Target, a bacterial DUF3501 domain-containing protein: MKPVDRSELLDYVTYGEQRDEIRTAALRAKSVRRILVGEHFTFLFENRETVRYQIQEMMRAEQIVKEGDIQHELDTYNELIHPRGTLGCTLLIGIDDEAERDEKLRAWIGLNESIYAKMPDGSLVRPTWDPRQVGEGRLSSVQYLTFRLGDEAPTAIGIEMPGAESETELSKSQRDALRRDLTED

Starting binder, a nanobody (VHH): QVQLVESGGGLVQAGGSLRLSCAASGFTFRLSVMAWYRQAPGKEREWVAAIVIFVGETRYADSVKGRFTISRDNAKNTVYLQMNSLKPEDTAVYYCNVEAKGFYTPSKNYWGQGTQVTVSA

Backbone model:
Amino acid sequence: MKPVDRSELLDYVTYGEQRDEIRTAALRAKSVRRILVGEHFTFLFENRETVRYQIQEMMRAEQIVKEGDIQHELDTYNELIHPRGTLGCTLLIGIDDEAERDEKLRAWIGLNESIYAKMPDGSLVRPTWDPRQVGEGRLSSVQYLTFRLGDEAPTAIGIEMPGAESETELSKSQRDALRRDLTED
Amino acid sequence: QVQLVESGGGLVQAGGSLRLSCAASGFTFRLSVMAWYRQAPGKEREWVAAIVIFVGETRYADSVKGRFTISRDNAKNTVYLQMNSLKPEDTAVYYCNVEAKGFYTPSKNYWGQGTQVTVSA
């Protein structure tokens, strides 16, 4: 996928007039790109439509009009957009209890190395991430991951770490959505 | 310097509403997780709600779901907690928390000083 371009963004007044329709489409796109694994893990895949929507929502909410500020939003959110065959993914780790959250995030410091995408041929693909994201002794509740999948969507996303083992099969609609994103020029 | 300043606490009758604010600075707001916690006298501090700023995902404790709304509104570095249908059990000091993070940095947690919420029967 190519980065979202400035020319694709509506000003926040024009966006407000079209918002209900744009939002409905974007929420549908996001819903098939959300993969729940186990009790605590949410994998969120983004594409050009969901990124454009998020940028425009921020521009509307904060009434952003200066071109430099708009470009800053573009640059920030375009970090999620990757070339053909690669997807950006935001991993969320949801643990409500503070003591449990602190305990598990310390125990799970190596989590990213245990994540896999299962491919149609049965092979496993591991994500990559910038190692500077992982601190000493405690995992962040948000991880920014990259999956180099090629032209095929995974059939499952899983975690093989003892104490957090889980796997979720993707629905047909989820696989179709990710395949479309992976094959977009 | 990371700074978190809570405001909006006060005394309210049961069934009433309050809006808490947390003004934040000194970190990359867009990539952070913001949360509200509360601590009643003699109890452990408990999580109330969180928002992952970057993707807009929100989560709520079961005890406040449907009554409280965490949001990001009107200011680039401010998070709100709209508290409706307040109960005496909601009486606590409410703390703003940030898990400050970047694409290329690990997270660090910072806490505000807290704001008192008192709900009378």
């Amino acid at each position: 996928m190519k980065p979202v371009d400035r020319s694709e963004l509506l000003d926040y007044v024009t966006y407000g007039e079209q918002r209900d329709e744009i939002r409905t489409a974007a929420l549908r796109a996001k819903s098939v790109r959300r993969i729940l694994v186990g009790e605590h893990f949410t994998f969120l895949f983004e594409n050009r439509e969901t990124v454009r929507y998020q940028i425009q929502e921020m521009m509307r909410a904060e009434q952003i009009v200066k071109e430099g500020d708009i470009q800053h939003e573009l640059d920030t959110y375009n970090e999620l957009i990757h070339p053909r065959g690669t997807l950006g993914c935001t991993l969320l780790i949801g643990i409500d209890d503070e003591a449990e959250r602190d305990e598990k995030l310390r125990a799970w410091i190596g989590l990213n190395e245990s994540i896999y995408a299962k491919m149609p041929d049965g092979s496993l693909v591991r994500p990559t991430w910038d190692p500077r994201q992982v601190g000493e002794g405690r995992l962040s509740s948000v991880q920014y991951l990259t999956f180099r999948l090629g032209d095929e969507a995974p059939t499952a996303i899983g975690i093989e770490m003892p104490g957090a083992e889980s796997e979720t099969e993707l629905s047909k609609s989820q696989r179709d959505a990710l395949r479309r994103d992976l094959t977009e020029d | 310097q990371v700074q978190l300043v809570e405001s909006g606490g006060g005394l309210v009758q049961a069934g009433g509403s309050l809006r808490l604010s947390c003004a934040a600075s000194g970190f990359t707001f867009r990539l952070s997780v913001m949360a509200w916690y509360r601590q009643a006298p003699g109890k452990e501090r408990e999580w109330v709600a969180a928002i992952v700023i970057f993707v807009g995902e929100t989560r709520y404790a079961d005890s406040v779901k449907g009554r409280f709304t965490i949001s990001r509104d009107n200011a680039k570095n401010t998070v709100y907690l709209q508290m409706n249908s307040l109960k005496p059990e909601d009486t606590a000091v409410y703390y703003c928390n940030v898990e400050a993070k970047g694409f290329y940095t690990p997270s660090k947690n910072y806490w505000g000083q807290g704001t008192q919420v008192t709900v009378s029967a």

The target site spans strand residues such as L44, L92, V142 and Y144, helical residues such as T76, E79 and R101, and loops bearing D96, R138 and S140. Numbering is sequential along each chain, rather than by an antibody scheme. Mutations are always in the binder, and the parent sequence is the best design so far. Every structure and outcome here is computed, not measured.

## Design 1

What does F54L+G102L+S107A+N109T do? In CDR2, F54 lies against target T76, Y77, L80 and Y144. In CDR3, S107 meets target S140, while G102 and N109 only graze the surface.

Result: It scores far below the parent sequence, and no reliable binding mode emerges. Losing the F54 ring may matter, but no mutation is isolated.

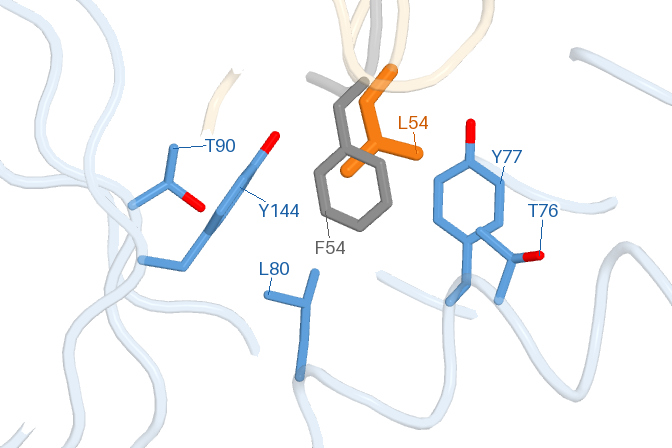
F54L overlaid on the earlier pose near target T76, Y77, L80 and Y144, with the old side chain gray, the new orange and target residues blue. The close-ups each come from a single predicted structure, whose polar contacts are dashed; the discussion ignores those that don't recur across predictions.

## Design 2

In CDR2, V52 rests on target L92 and V142. How does V52F fare?

Result: It is predicted to be strongly beneficial and is carried forward. F52 keeps both contacts and reaches target S141. The larger ring probably covers this hydrophobic patch more fully, outweighing lost salt bridges to target D96 and E98.

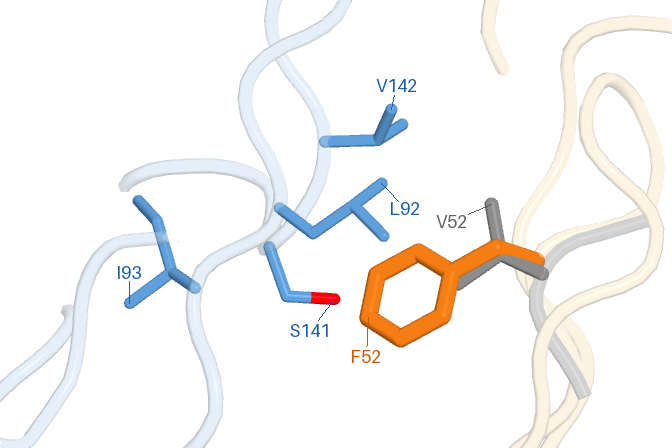
V52F beside target L92, I93, S141 and V142.

## Design 3

In CDR3, N109 hydrogen-bonds to target R138. What happens with N109D?

Result: The design scores below the parent sequence. D109 forms salt bridges with target R101 and R138, but binder E99 and K101 lose hydrogen bonds to target S140 and V142. The new charge pairs may not repay those losses.

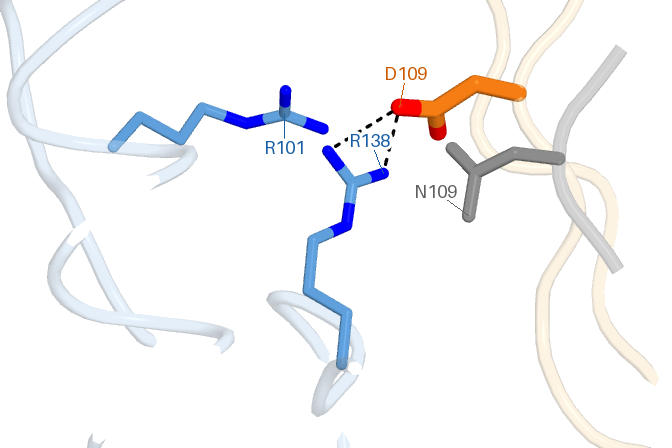
N109D with target R101 and R138.

## Design 4

What about L31R+K101G+Y104G+N109D? In CDR1, L31 contacts target T76 and Y144. In CDR3, K101 hydrogen-bonds to the backbone of target Q133 and V142, Y104 to target E79 and R132, and N109 to target R138.

Result: The set is predicted to be beneficial and joins the parent sequence. The pose shifts, leaving R31 and both glycines with only faint contacts. D109 pairs with target R101 and R138, though close to the like-charged E98, and binder E57 gains a salt bridge to target K30. Since N109D alone is deleterious, the gain probably involves the other mutations or the new pose.

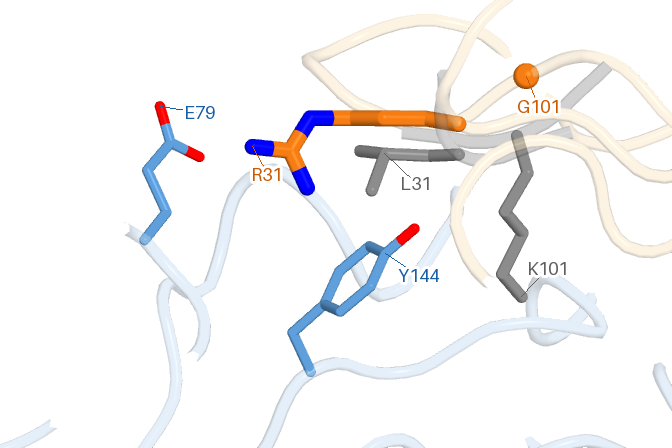
K101G and L31R with target E79 and Y144, the old binder overlaid on the new pose.

## Design 5

How does R30L+F52L+R59Q+K108Q compare? R30 in CDR1 pairs with target E79, and F52 covers target L92, I93 and V142. R59 in CDR2 pairs with target D96, while K108 in CDR3 brushes target R138.

Result: It scores far below the parent sequence. L30 moves to target M58, Q59 meets target L92, and L52 retains only target V142. Lost salt bridges and thinner hydrophobic coverage could both contribute.

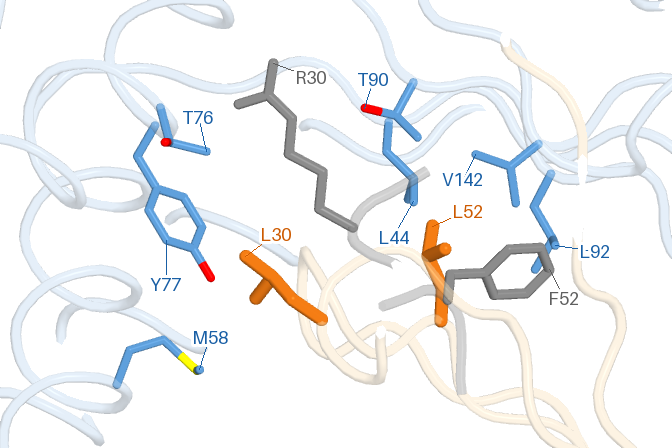
F52L and R30L amid target M58, T76, Y77, L92 and V142.

## Design 6

R31 lightly touches target E79, V142 and Y144, and G56 in CDR2 skims target Q54. What does R31L+G56Y bring?

Result: The pair is predicted to be neutral and is not kept. L31 settles against target Y144, while Y56 still hardly meets the target. Neither position seems decisive here.

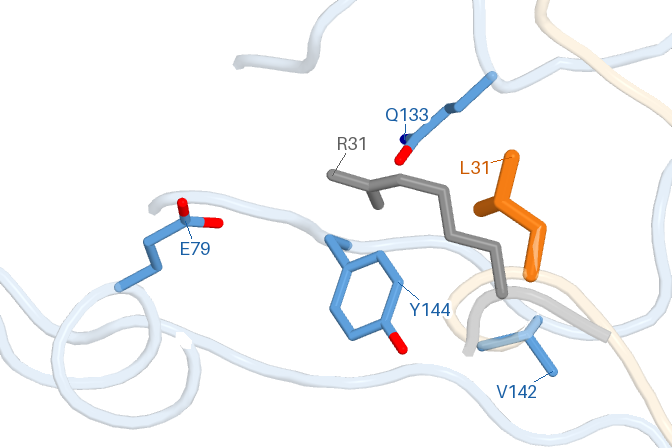
R31L near target E79, Q133, V142 and Y144.

## Design 7

In CDR3, A100 has no lasting target contact and K108 just reaches target R138. What follows from A100P+K108E?

Result: This design scores above the parent sequence and replaces it. P100 stays clear of the target, and E108 lies loosely near target R106 and R138. Binder R31 gains a salt bridge to target E79 and a hydrogen bond to Y144. Proline may stiffen the loop and glutamate may suit the nearby arginines, but their effects are not separated.

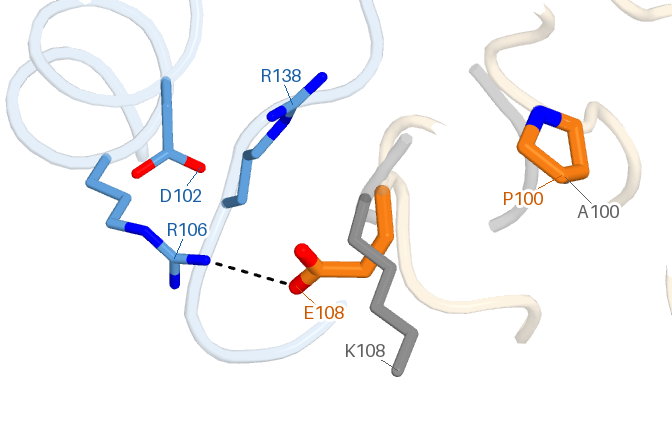
K108E and A100P with target D102, R106 and R138.

## Design 8

What is the effect of F52D+I53L+F54L+V55I in CDR2? F52 covers target L92, I93 and V142, and F54 target T76, Y77, L80 and Y144. V55 meets target L44, T90 and L92, whereas I53 has no steady partner.

Result: The combination is predicted to be strongly deleterious. D52 hydrogen-bonds to target Y144 but leaves L92 and I93. L54 loses target T76 and L80, and I55 keeps only target T90. Eroded hydrophobic packing is the likely cause.

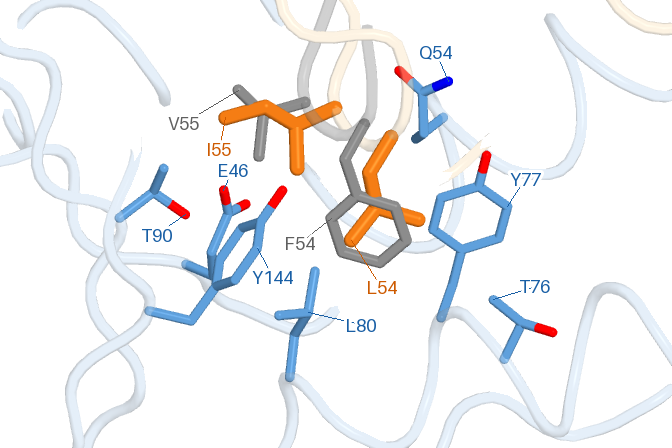
F54L and V55I among target T76, Y77, L80, T90 and Y144.

## Design 9

R59 lies along target G94 and forms a salt bridge with D96. How does R59H do?

Result: It scores below the parent sequence. H59 makes no persistent target contact, probably because histidine is shorter and mostly uncharged.

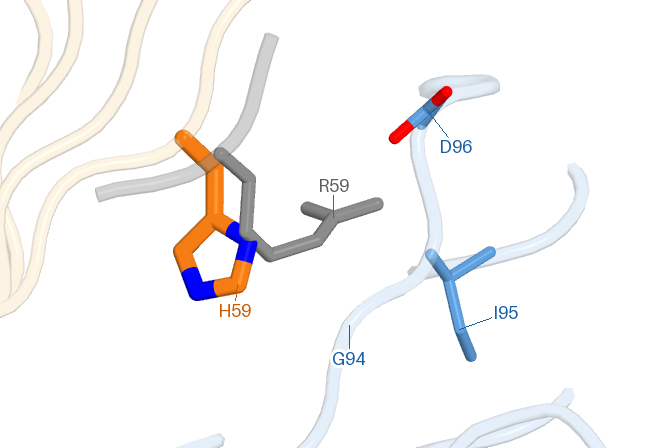
R59H by target G94, I95 and D96.

## Design 10

I53 sits in CDR2 without a steady target contact. What does I53W change?

Result: The mutation is predicted to be deleterious. W53 finds no partner either, and binder R31 loses its bonds to target E79 and Y144. The bulk may disturb the neighboring loops, though local contacts offer no explanation.

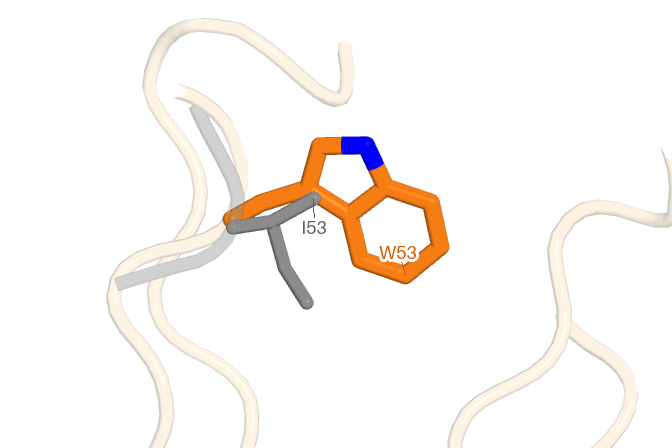
I53W, with no target residue near enough to draw.

## Design 11

F52 contacts target L92, I93 and V142, and V55 contacts target L44, T90 and L92. Where does F52D+V55I land?

Result: It scores far below the parent sequence, even with F54 intact. D52 retains only target V142, and I55 only target T90. A carboxylate on a hydrophobic patch is a plausible cost, although V55I may share the blame.

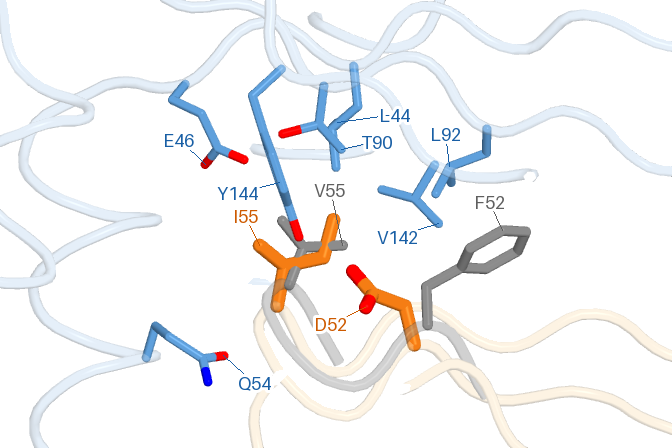
V55I and F52D with target L44, T90, L92 and V142.

## Design 12

What happens when F52V restores the starting residue over target L92, I93 and V142?

Result: The reversal is predicted to be deleterious. V52 misses target I93, and binder V55 loses target L44 and L92. Together with design 2, this suggests that the ring's size matters as well as its hydrophobicity.

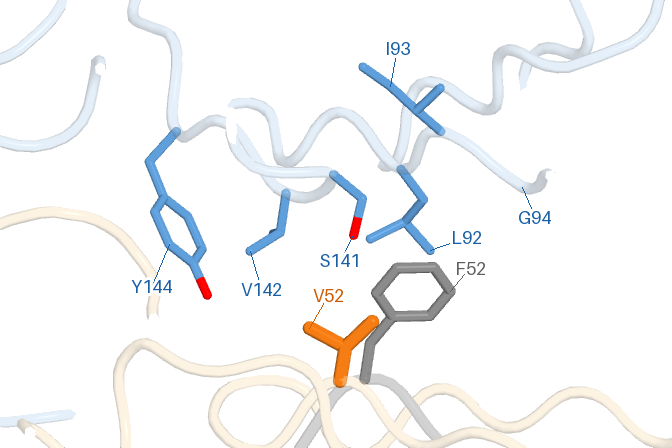
F52V beside target L92, I93, S141 and V142.

## Design 13

In CDR3, E99 pairs with target R138, touches S140 and hydrogen-bonds to the side chain and backbone of S141. How does E99W fare?

Result: It scores far below the parent sequence, and the complex cannot be modelled with confidence. Tryptophan cannot reproduce the carboxylate's bonds and is probably too bulky for this polar spot.

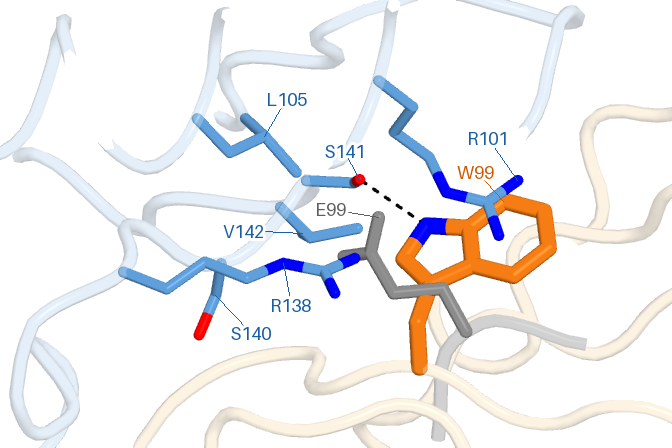
E99W near target R101, R138, S140 and S141.

## Design 14

What does R30E+R31P+R59K+E99D do? R30, R31, R59 and E99 currently form salt bridges with target E73, E79, D96 and R138, respectively.

Result: The set is predicted to be strongly deleterious and yields no dependable pose. Charge reversal near target E73, a proline in CDR1, or shorter reach at binder positions 59 and 99 could each contribute.

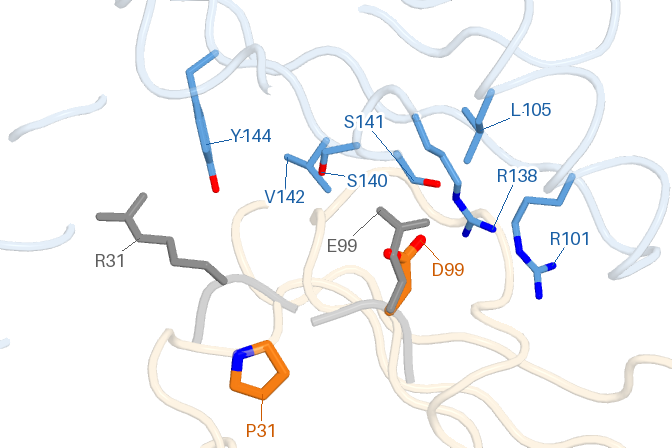
E99D and R31P overlaid on the earlier pose, with target R138, S140, S141 and Y144.

## Design 15

The backbone of S107 hydrogen-bonds to target R138, and the residue also touches target S140. E108 grazes target R106 and R138. How does S107T+E108D compare?

Result: It scores about level with the parent sequence, which stays. T107 preserves the contacts and adds a hydrogen bond to the target R138 backbone, while D108 pairs with target R106. These bonds may be too exposed to add much.

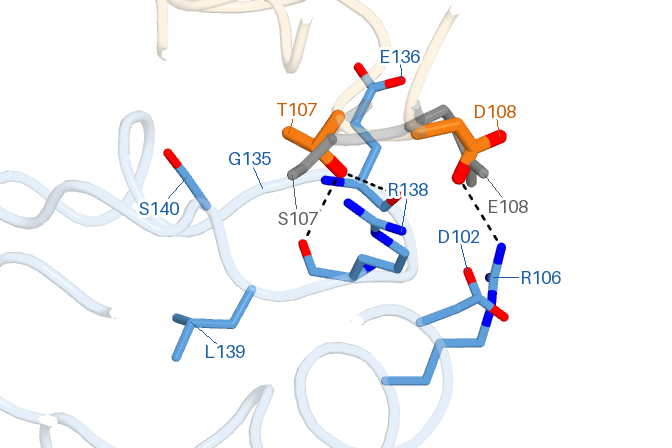
S107T and E108D with target R106, R138 and S140.

## Design 16

R59 touches target G94 and pairs with D96. What is the outcome of R59W?

Result: The design scores far below the parent sequence. W59 still meets target G94 and hydrogen-bonds to D96, but the salt bridge is gone, as is the bond from binder Y37 to the D96 backbone. As with histidine, a ring seems a poor substitute for a long, flexible cation.

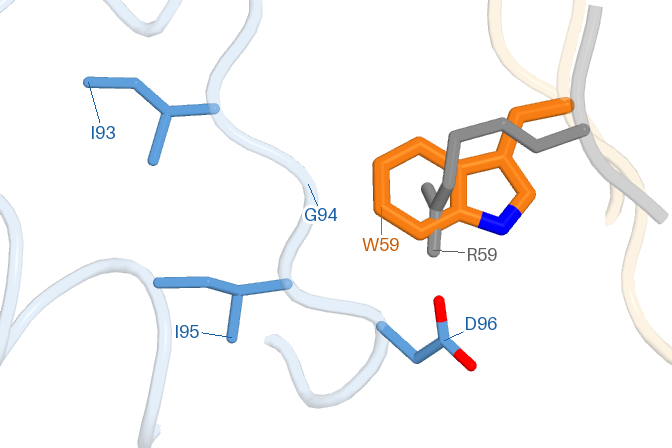
R59W alongside target I93, G94, I95 and D96.

## Design 17

R30 pairs with target E73 and touches T76, while S107 contacts target R138 and S140. What comes of R30Y+S107A?

Result: The pair is predicted to be neutral and is not adopted. Y30 keeps target T76 and hydrogen-bonds to E79, whereas A107 has no steady contact. Both positions appear tolerant, unless their effects cancel.

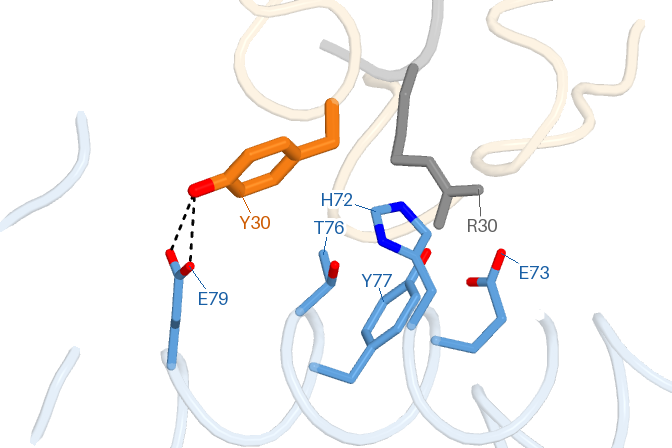
R30Y near target E73, T76, Y77 and E79.

## The overall best

Design 7 is the best overall and scores far above the start, with a confidently predicted interface. It carries L31R+V52F+A100P+K101G+Y104G+K108E+N109D.

Final sequence: QVQLVESGGGLVQAGGSLRLSCAASGFTFRRSVMAWYRQAPGKEREWVAAIFIFVGETRYADSVKGRFTISRDNAKNTVYLQMNSLKPEDTAVYYCNVEPGGFGTPSEDYWGQGTQVTVSA

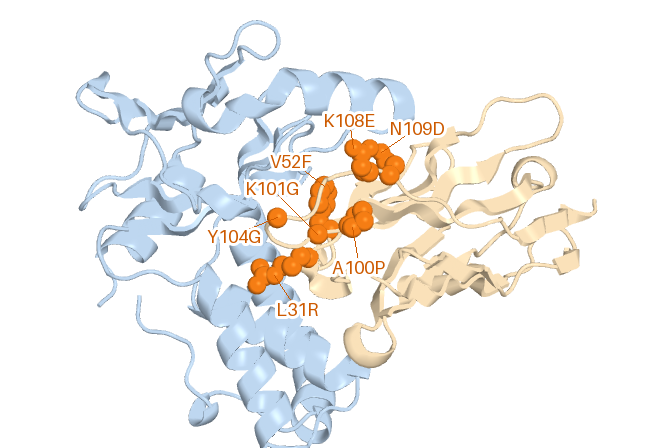
The final complex, with the target pale blue, the binder pale orange and side chains that differ from the start as orange spheres.

## What the target wants

The predictions favor a hydrophobic CDR2 surface flanked by matched charges. The clearest preference is for phenylalanine at binder position 52, over target L92, I93 and V142. Binder F54 and V55 extend that surface toward target Y77, Y144 and L44, though neither is tested alone. Binder position 59 favors arginine opposite target D96, and position 99 favors glutamate facing target R138 and S141.

Binder positions 30, 31, 56, 107 and 108 appear more forgiving. Proline at 100, glycines at 101 and 104, and acids at 108 and 109 are supported only in combination.

The predictions argue against a smaller or acidic residue at binder position 52, histidine or tryptophan at 59, and tryptophan at 53 or 99. An added salt bridge does not by itself guarantee better predicted binding.